# Side-chain swaps in a minibinder against a bacterial ASCH domain-containing protein

The starting design was a 66-residue minibinder whose first helix lay across a largely helical patch of its target, a bacterial ASCH domain-containing protein. All structures and binding effects were computed, and none was measured.

Target sequence: MKIEKALIVDDPWITKIMNGTKIWEMRSTSAKQRGWIGLIKKGSGHVVGVARMIGADGPLSDQGMIDNADKHHIPPDIFLTGKFSKHRYAWIMSSAVRLHRPVHYVHKSGAVIWVALDKCVSDALANDEAMKALG

Starting design: QKTQAQLALEFAYLLIYLYKSGAIDKEEVRRGLAKFKKASKRKQEKMVREFKRKVEEAKRKRRAAQ

Binder residues Ala5, Ala8, Leu9, Glu10, Ala12, Tyr13 and Ile16 covered a nonpolar surface formed by target Met65, Ile66, Ala69, Pro76, Phe79 and Leu80. Binder Thr3, Gln6 and Tyr13 made hydrogen bonds at its acidic edge, while Val29 and Leu33 reached in from the binder's second helix. Every swap was made in the binder.

## 1. p.Ala5Lys

Binder Ala5 rested against target Ala69. Lysine greatly reduced predicted binding, so the starting design stayed the running best. The variant could not be placed reliably; a long, charged side chain probably did not fit where a methyl group had sat.

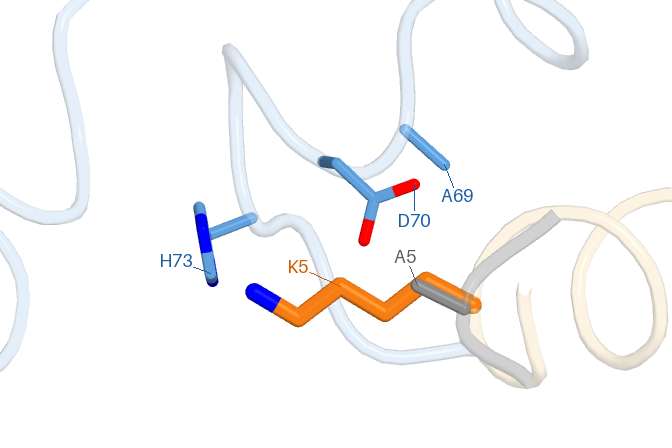
p.Ala5Lys overlaid on the earlier pose, with the old side chain gray, the new one orange, and target Ala69, Asp70 and His73 blue. These views use one predicted model apiece and draw its polar contacts as dashes; some don't hold up in repeat predictions, and the text doesn't count them.

## 2. p.Leu9Ala

Binder Leu9 lay among target Met65, Ala69 and Phe79. Trimming it to alanine was expected to hurt badly. No dependable pose emerged, plausibly because alanine left this hydrophobic hollow unfilled.

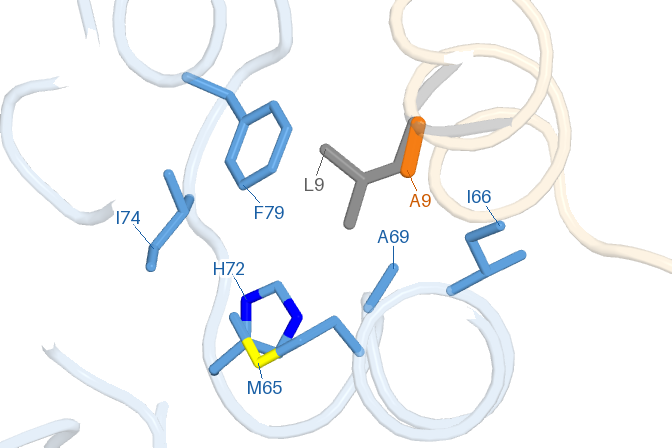
p.Leu9Ala overlaid on the earlier pose, near target Met65, Ala69 and Phe79.

## 3. p.Thr3Glu, p.Ala8Gly and p.Glu10Ala

Binder Thr3 hydrogen-bonded to target Asp70, while binder Ala8 and Glu10 touched target Pro76 and Ile66, respectively. Together the swaps sharply reduced predicted binding. The pose became uncertain. Glutamate may have repelled target Asp70, and the smaller residues may have lost packing, but their effects were not separated.

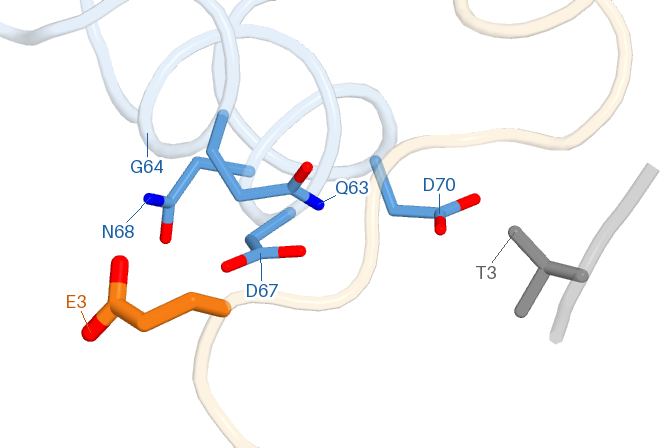
p.Thr3Glu overlaid on the earlier pose, near target Asp67 and Asp70.

## 4. p.Gln6Leu, p.Glu10Arg and p.Tyr13Leu

Binder Gln6 hydrogen-bonded to the backbone of target Asp67, and binder Glu10 touched target Ile66. Binder Tyr13 hydrogen-bonded to target Asp62 and covered target Met65, Ile66 and Phe79. Predicted binding was much reduced. No reliable arrangement was found, perhaps because leucine side chains could supply neither hydrogen bond.

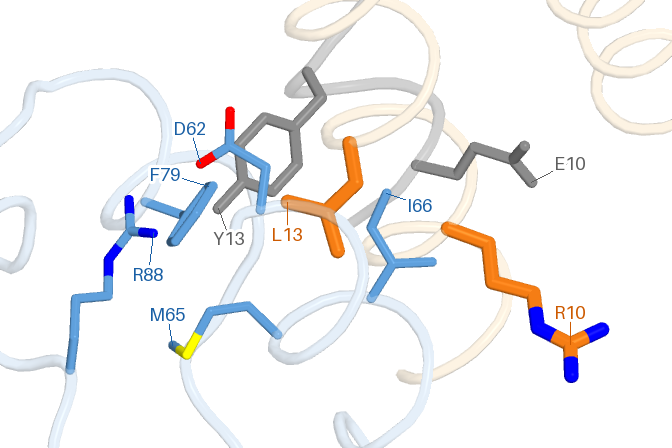
p.Tyr13Leu and p.Glu10Arg beside target Asp62, Ile66 and Phe79.

## 5. p.Leu33Asn

On the second helix, binder Leu33 met target Pro76, Asp77 and Leu80. Predicted binding was essentially unchanged, and the swap was not kept. Asparagine hydrogen-bonded to target Asp77 and still touched Leu80, but both it and binder Ala8 lost target Pro76. The polar gain may have balanced the lost packing.

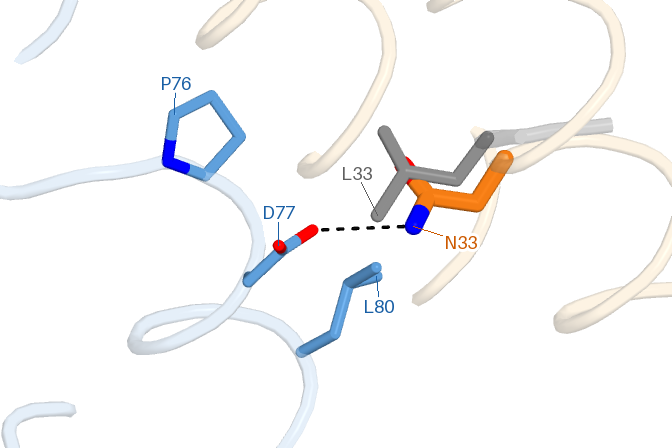
p.Leu33Asn beside target Pro76, Asp77 and Leu80.

## 6. p.Ile16Leu

Binder Ile16 leaned on target Phe79 and Leu80. Leucine improved predicted binding, making this the running best. It kept only target Phe79, while binder Leu9 gained target Ile66 and binder Ala12 gained target Phe79. Binder Tyr13 and Leu33 lost target Met65 and Leu80, respectively. Leucine suits helices better than isoleucine and may have let this one settle more favorably.

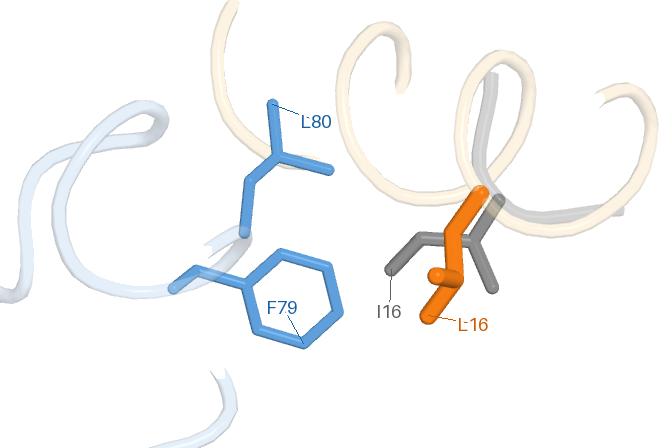
p.Ile16Leu beside target Phe79 and Leu80.

## 7. p.Glu10Asn, p.Tyr13Phe and p.Leu15Phe

Binder Glu10 touched target Ile66, binder Tyr13 covered target Asp62, Ile66 and Phe79, and binder Leu15 grazed target Leu80. The combination was expected to hurt and was dropped. Binder Asn10 kept its contact and Phe13 added target Met65, but binder Phe15 found no lasting partner and Ala12 lost target Phe79. No single swap could be blamed.

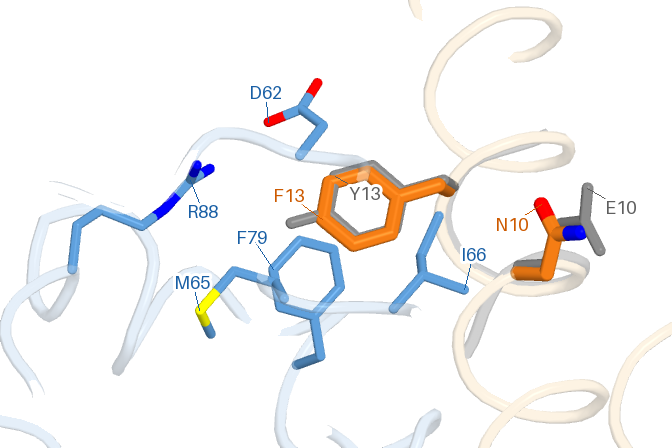
p.Tyr13Phe and p.Glu10Asn beside target Asp62, Met65, Ile66 and Phe79.

## 8. p.Leu33Trp

Binder Leu33 now touched target Pro76 and Asp77. With tryptophan, predicted binding was greatly reduced. The ring added target Leu80 and a hydrogen bond to Asp77, but binder Lys37 lost its salt bridge to that aspartate. Binder Ala8 and Leu9 also lost target Pro76 and Met65, respectively, suggesting that the bulk disturbed the wider interface.

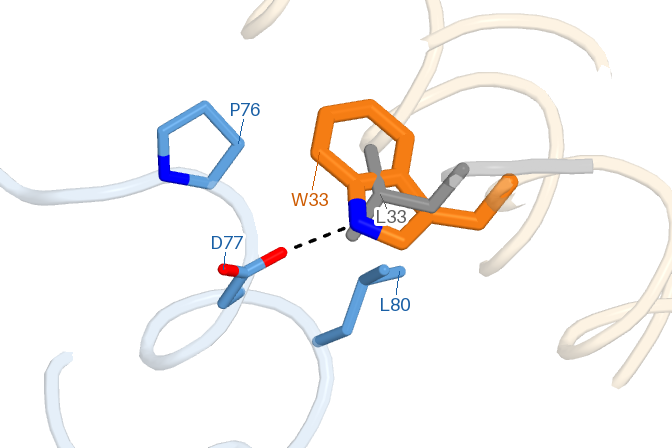
p.Leu33Trp beside target Pro76, Asp77 and Leu80.

## 9. p.Thr3Ile

In the loop before the first helix, binder Thr3 hydrogen-bonded to target Asp70. Isoleucine was expected to hurt severely. It held no stable target contact, and target Met65 touched binder Tyr13 instead of Leu9. The threonine hydroxyl had probably anchored this end of the binder.

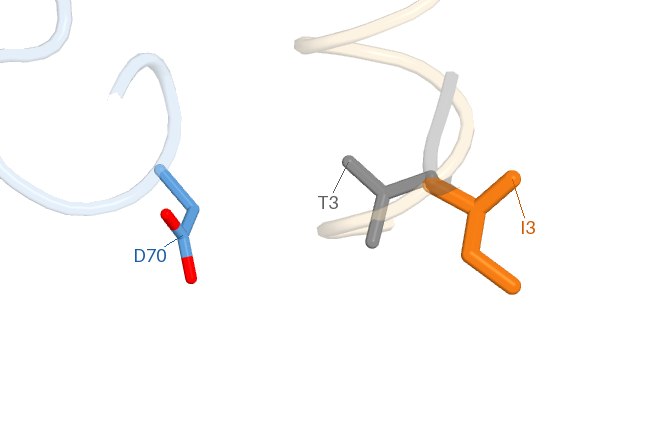
p.Thr3Ile beside target Asp70.

## 10. p.Leu15Tyr

Binder Leu15 only brushed target Leu80. The swap strongly reduced predicted binding. Tyrosine made no consistent contact, and binder Leu16 shifted from target Phe79 to Leu80. These modest changes did not readily explain so large an effect.

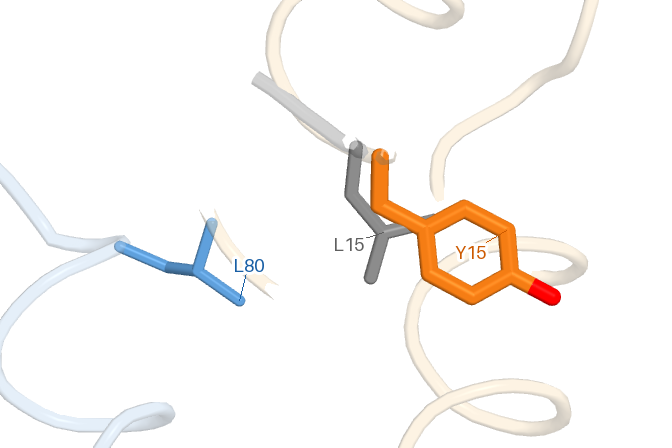
p.Leu15Tyr beside target Leu80.

## 11. p.Ala5Leu, p.Ala12Val and p.Tyr13Thr

Binder Ala5 touched target Ala69 and Asp70; binder Ala12 met target Pro76, Phe79 and Leu80; and binder Tyr13 covered target Asp62, Ile66 and Phe79. Predicted binding was reduced. Binder Leu5 traded target Asp70 for His73, binder Val12 kept its partners, and binder Thr13 reached only target Asp62. Losing the ring probably contributed, though neighboring contacts also shifted.

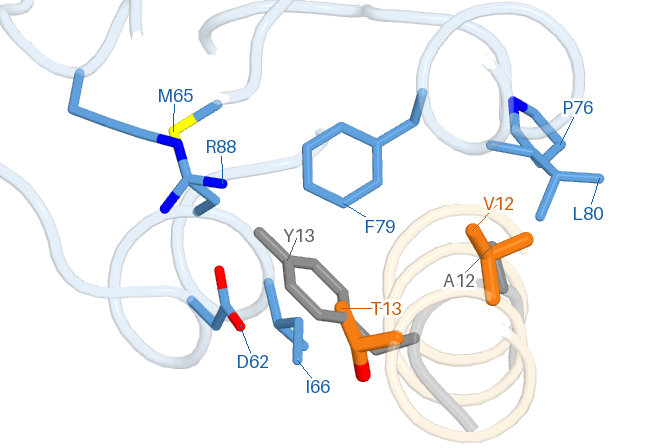
p.Tyr13Thr and p.Ala12Val beside target Asp62, Pro76, Phe79 and Leu80.

## 12. p.Tyr13Trp

Binder Tyr13 sat against target Asp62, Ile66 and Phe79. Enlarging it to tryptophan greatly reduced predicted binding. The binder's placement became unclear, suggesting that the double ring was too large for the site.

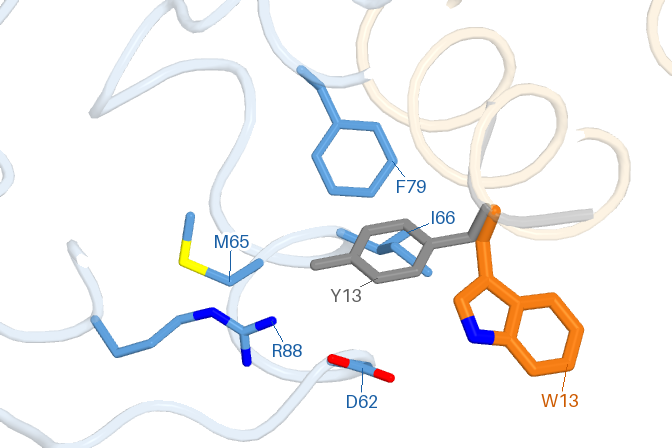
p.Tyr13Trp overlaid on the earlier pose, near target Asp62, Ile66 and Phe79.

## 13. p.Leu9Lys, p.Tyr13Lys and p.Leu33Phe

Between them, binder Leu9 and Tyr13 covered target Asp62, Met65, Ile66, Ala69 and Phe79, while binder Leu33 met target Pro76 and Asp77. These swaps were expected to hurt greatly. No trustworthy pose resulted. Burying two charges against nonpolar groups was a likely cause, though the phenylalanine may have contributed.

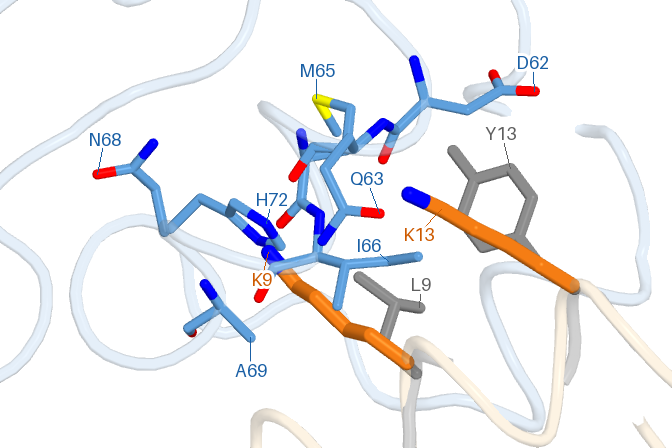
p.Leu9Lys and p.Tyr13Lys overlaid on the earlier pose, near target Asp62, Met65, Ile66 and Ala69.

## 14. p.Ala8Gly, p.Tyr13Phe and p.Leu16Arg

Binder Ala8 touched target Pro76, binder Tyr13 covered target Asp62, Ile66 and Phe79, and binder Leu16 met target Phe79. Predicted binding improved, and all three swaps entered the running best.

Binder Gly8 scarcely reached target Pro76, binder Phe13 added target Met65, and binder Leu9 lost target Ile66. Binder Arg16 stayed against target Phe79 despite the nearby positive charge of target Arg88. Broader nonpolar packing by phenylalanine may have helped, but no swap was isolated, and both Gly8 and Phe13 had appeared in binders that fared worse.

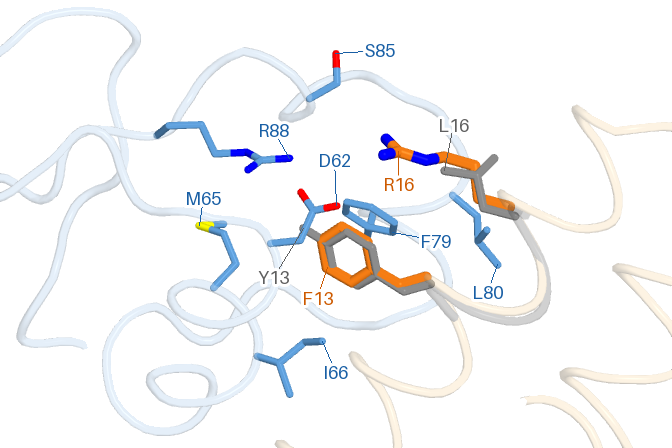
p.Tyr13Phe and p.Leu16Arg beside target Met65, Phe79 and Arg88.

## 15. p.Ala12Met, p.Phe13Lys and p.Lys37Asp

Binder Ala12 faced target Pro76, Phe79 and Leu80, and binder Phe13 covered target Asp62, Met65, Ile66 and Phe79. Binder Lys37 formed a salt bridge with target Asp77. Predicted binding was sharply reduced. The complex could not be modelled confidently; crowding by methionine, burial of lysine and repulsion between aspartates were all plausible causes.

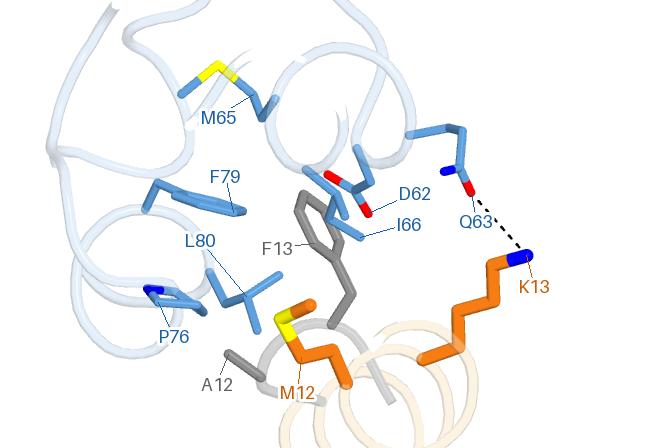
p.Ala12Met and p.Phe13Lys beside target Met65, Pro76, Phe79 and Leu80.

## 16. p.Gln6Lys, p.Leu9Ile and p.Ala12Phe

Binder Gln6 hydrogen-bonded to the backbone of target Asp67. Binder Leu9 met target Met65, Ala69 and Phe79, and binder Ala12 faced target Pro76, Phe79 and Leu80. The set was expected to hurt badly. Its pose was unresolved, possibly because a ring overfilled the alanine's space or the backbone hydrogen bond was lost.

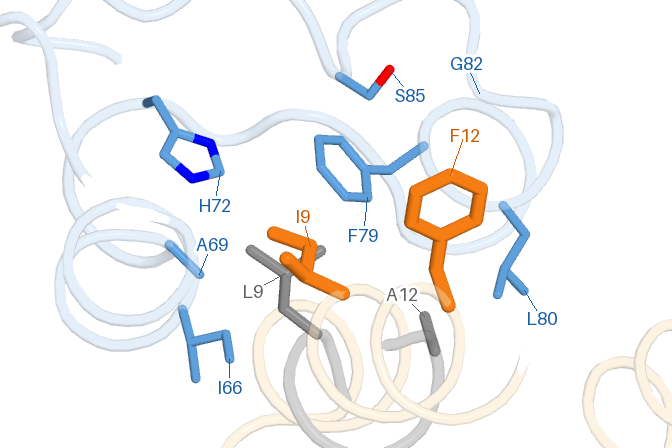
p.Leu9Ile and p.Ala12Phe beside target Ala69, Phe79 and Leu80.

## 17. p.Gly8Lys, p.Leu9Ile and p.Leu15Gln

Binder Gly8 grazed target Pro76, binder Leu9 met target Met65, Ala69 and Phe79, and binder Leu15 now rested on target Leu80. Predicted binding was greatly reduced. Lysine lay against target Pro76, isoleucine exchanged target Met65 for Ile66, His72 and Pro76, and glutamine hardly reached target Leu80. Binder Ala12 and Arg16 both lost target Phe79, so the new contacts may have come with a poorer seating of the helix.

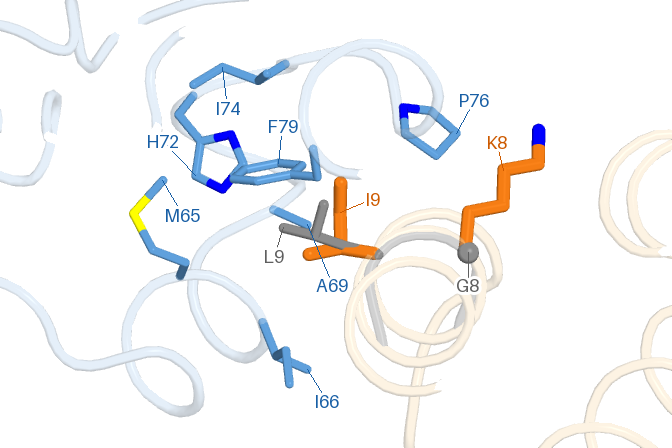
p.Leu9Ile and p.Gly8Lys beside target Met65, His72, Pro76 and Phe79.

## 18. p.Leu9Val

Binder Leu9 filled the space between target Met65, Ala69 and Phe79. Valine was expected to hurt. It kept those partners and added target Ile66, but binder Ala12 and Arg16 again lost target Phe79. The shorter side chain may have shifted the helix, at a cost that new contacts elsewhere did not repay.

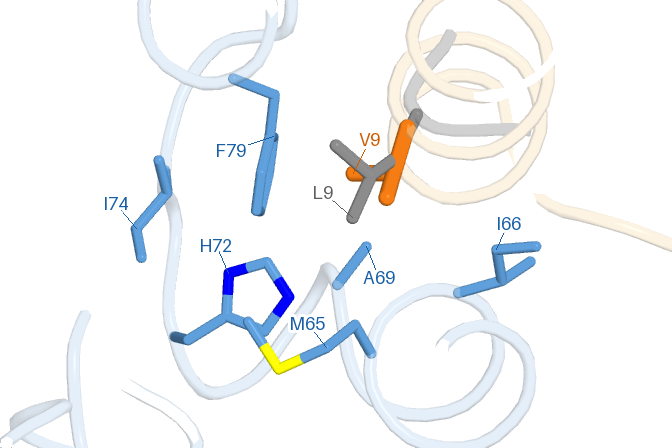
p.Leu9Val beside target Met65, Ile66, Ala69 and Phe79.

## 19. p.Phe13Leu

Binder Phe13 spanned target Asp62, Met65, Ile66 and Phe79. Leucine reduced predicted binding. Binder positions 9 and 13 both lost target Met65, and positions 12 and 16 lost target Phe79. Despite gains elsewhere on target Ile66 and Leu80, leucine probably filled the site less well than a flat ring.

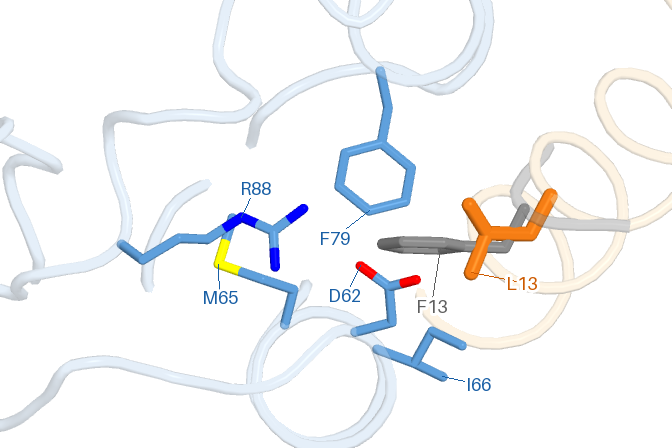
p.Phe13Leu beside target Asp62, Met65, Ile66 and Phe79.

## The final design and what the predictions favored

The overall best came from trial 14 and differed from the start by p.Ala8Gly, p.Tyr13Phe and p.Ile16Arg. Its predicted binding was greatly improved over the starting design, and its interface was modelled with confidence.

Final design: QKTQAQLGLEFAFLLRYLYKSGAIDKEEVRRGLAKFKKASKRKQEKMVREFKRKVEEAKRKRRAAQ

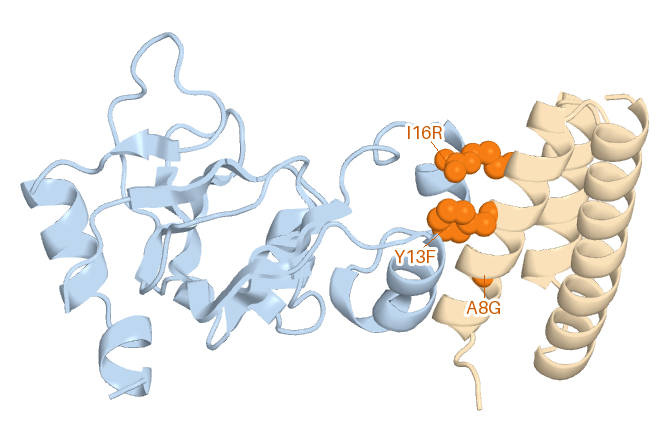
The final complex, with the target pale blue, the binder pale orange and the side chains that differ from the start as orange spheres.

The predictions favored a helix carrying Leu9 and Phe13 against the nonpolar patch around target Met65, Ile66, Ala69 and Phe79. Binder position 9 did best with leucine, and position 13 with a single aromatic ring. Small residues seemed to suit binder positions 5 and 12, although position 12 was never changed alone. At binder position 16, leucine outperformed isoleucine, and arginine was accommodated in combination, both lying against target Phe79.

Around this core, the predictions favored keeping binder Thr3 for its hydrogen bond to target Asp70, and binder Leu15 beside target Leu80. Less direct evidence supported binder Gln6 at the backbone of target Asp67 and binder Lys37 opposite target Asp77. They argued against shortening binder Leu9, putting lysine at positions 5, 9 or 13, placing aromatic rings at 15, or using tryptophan at 13 or 33.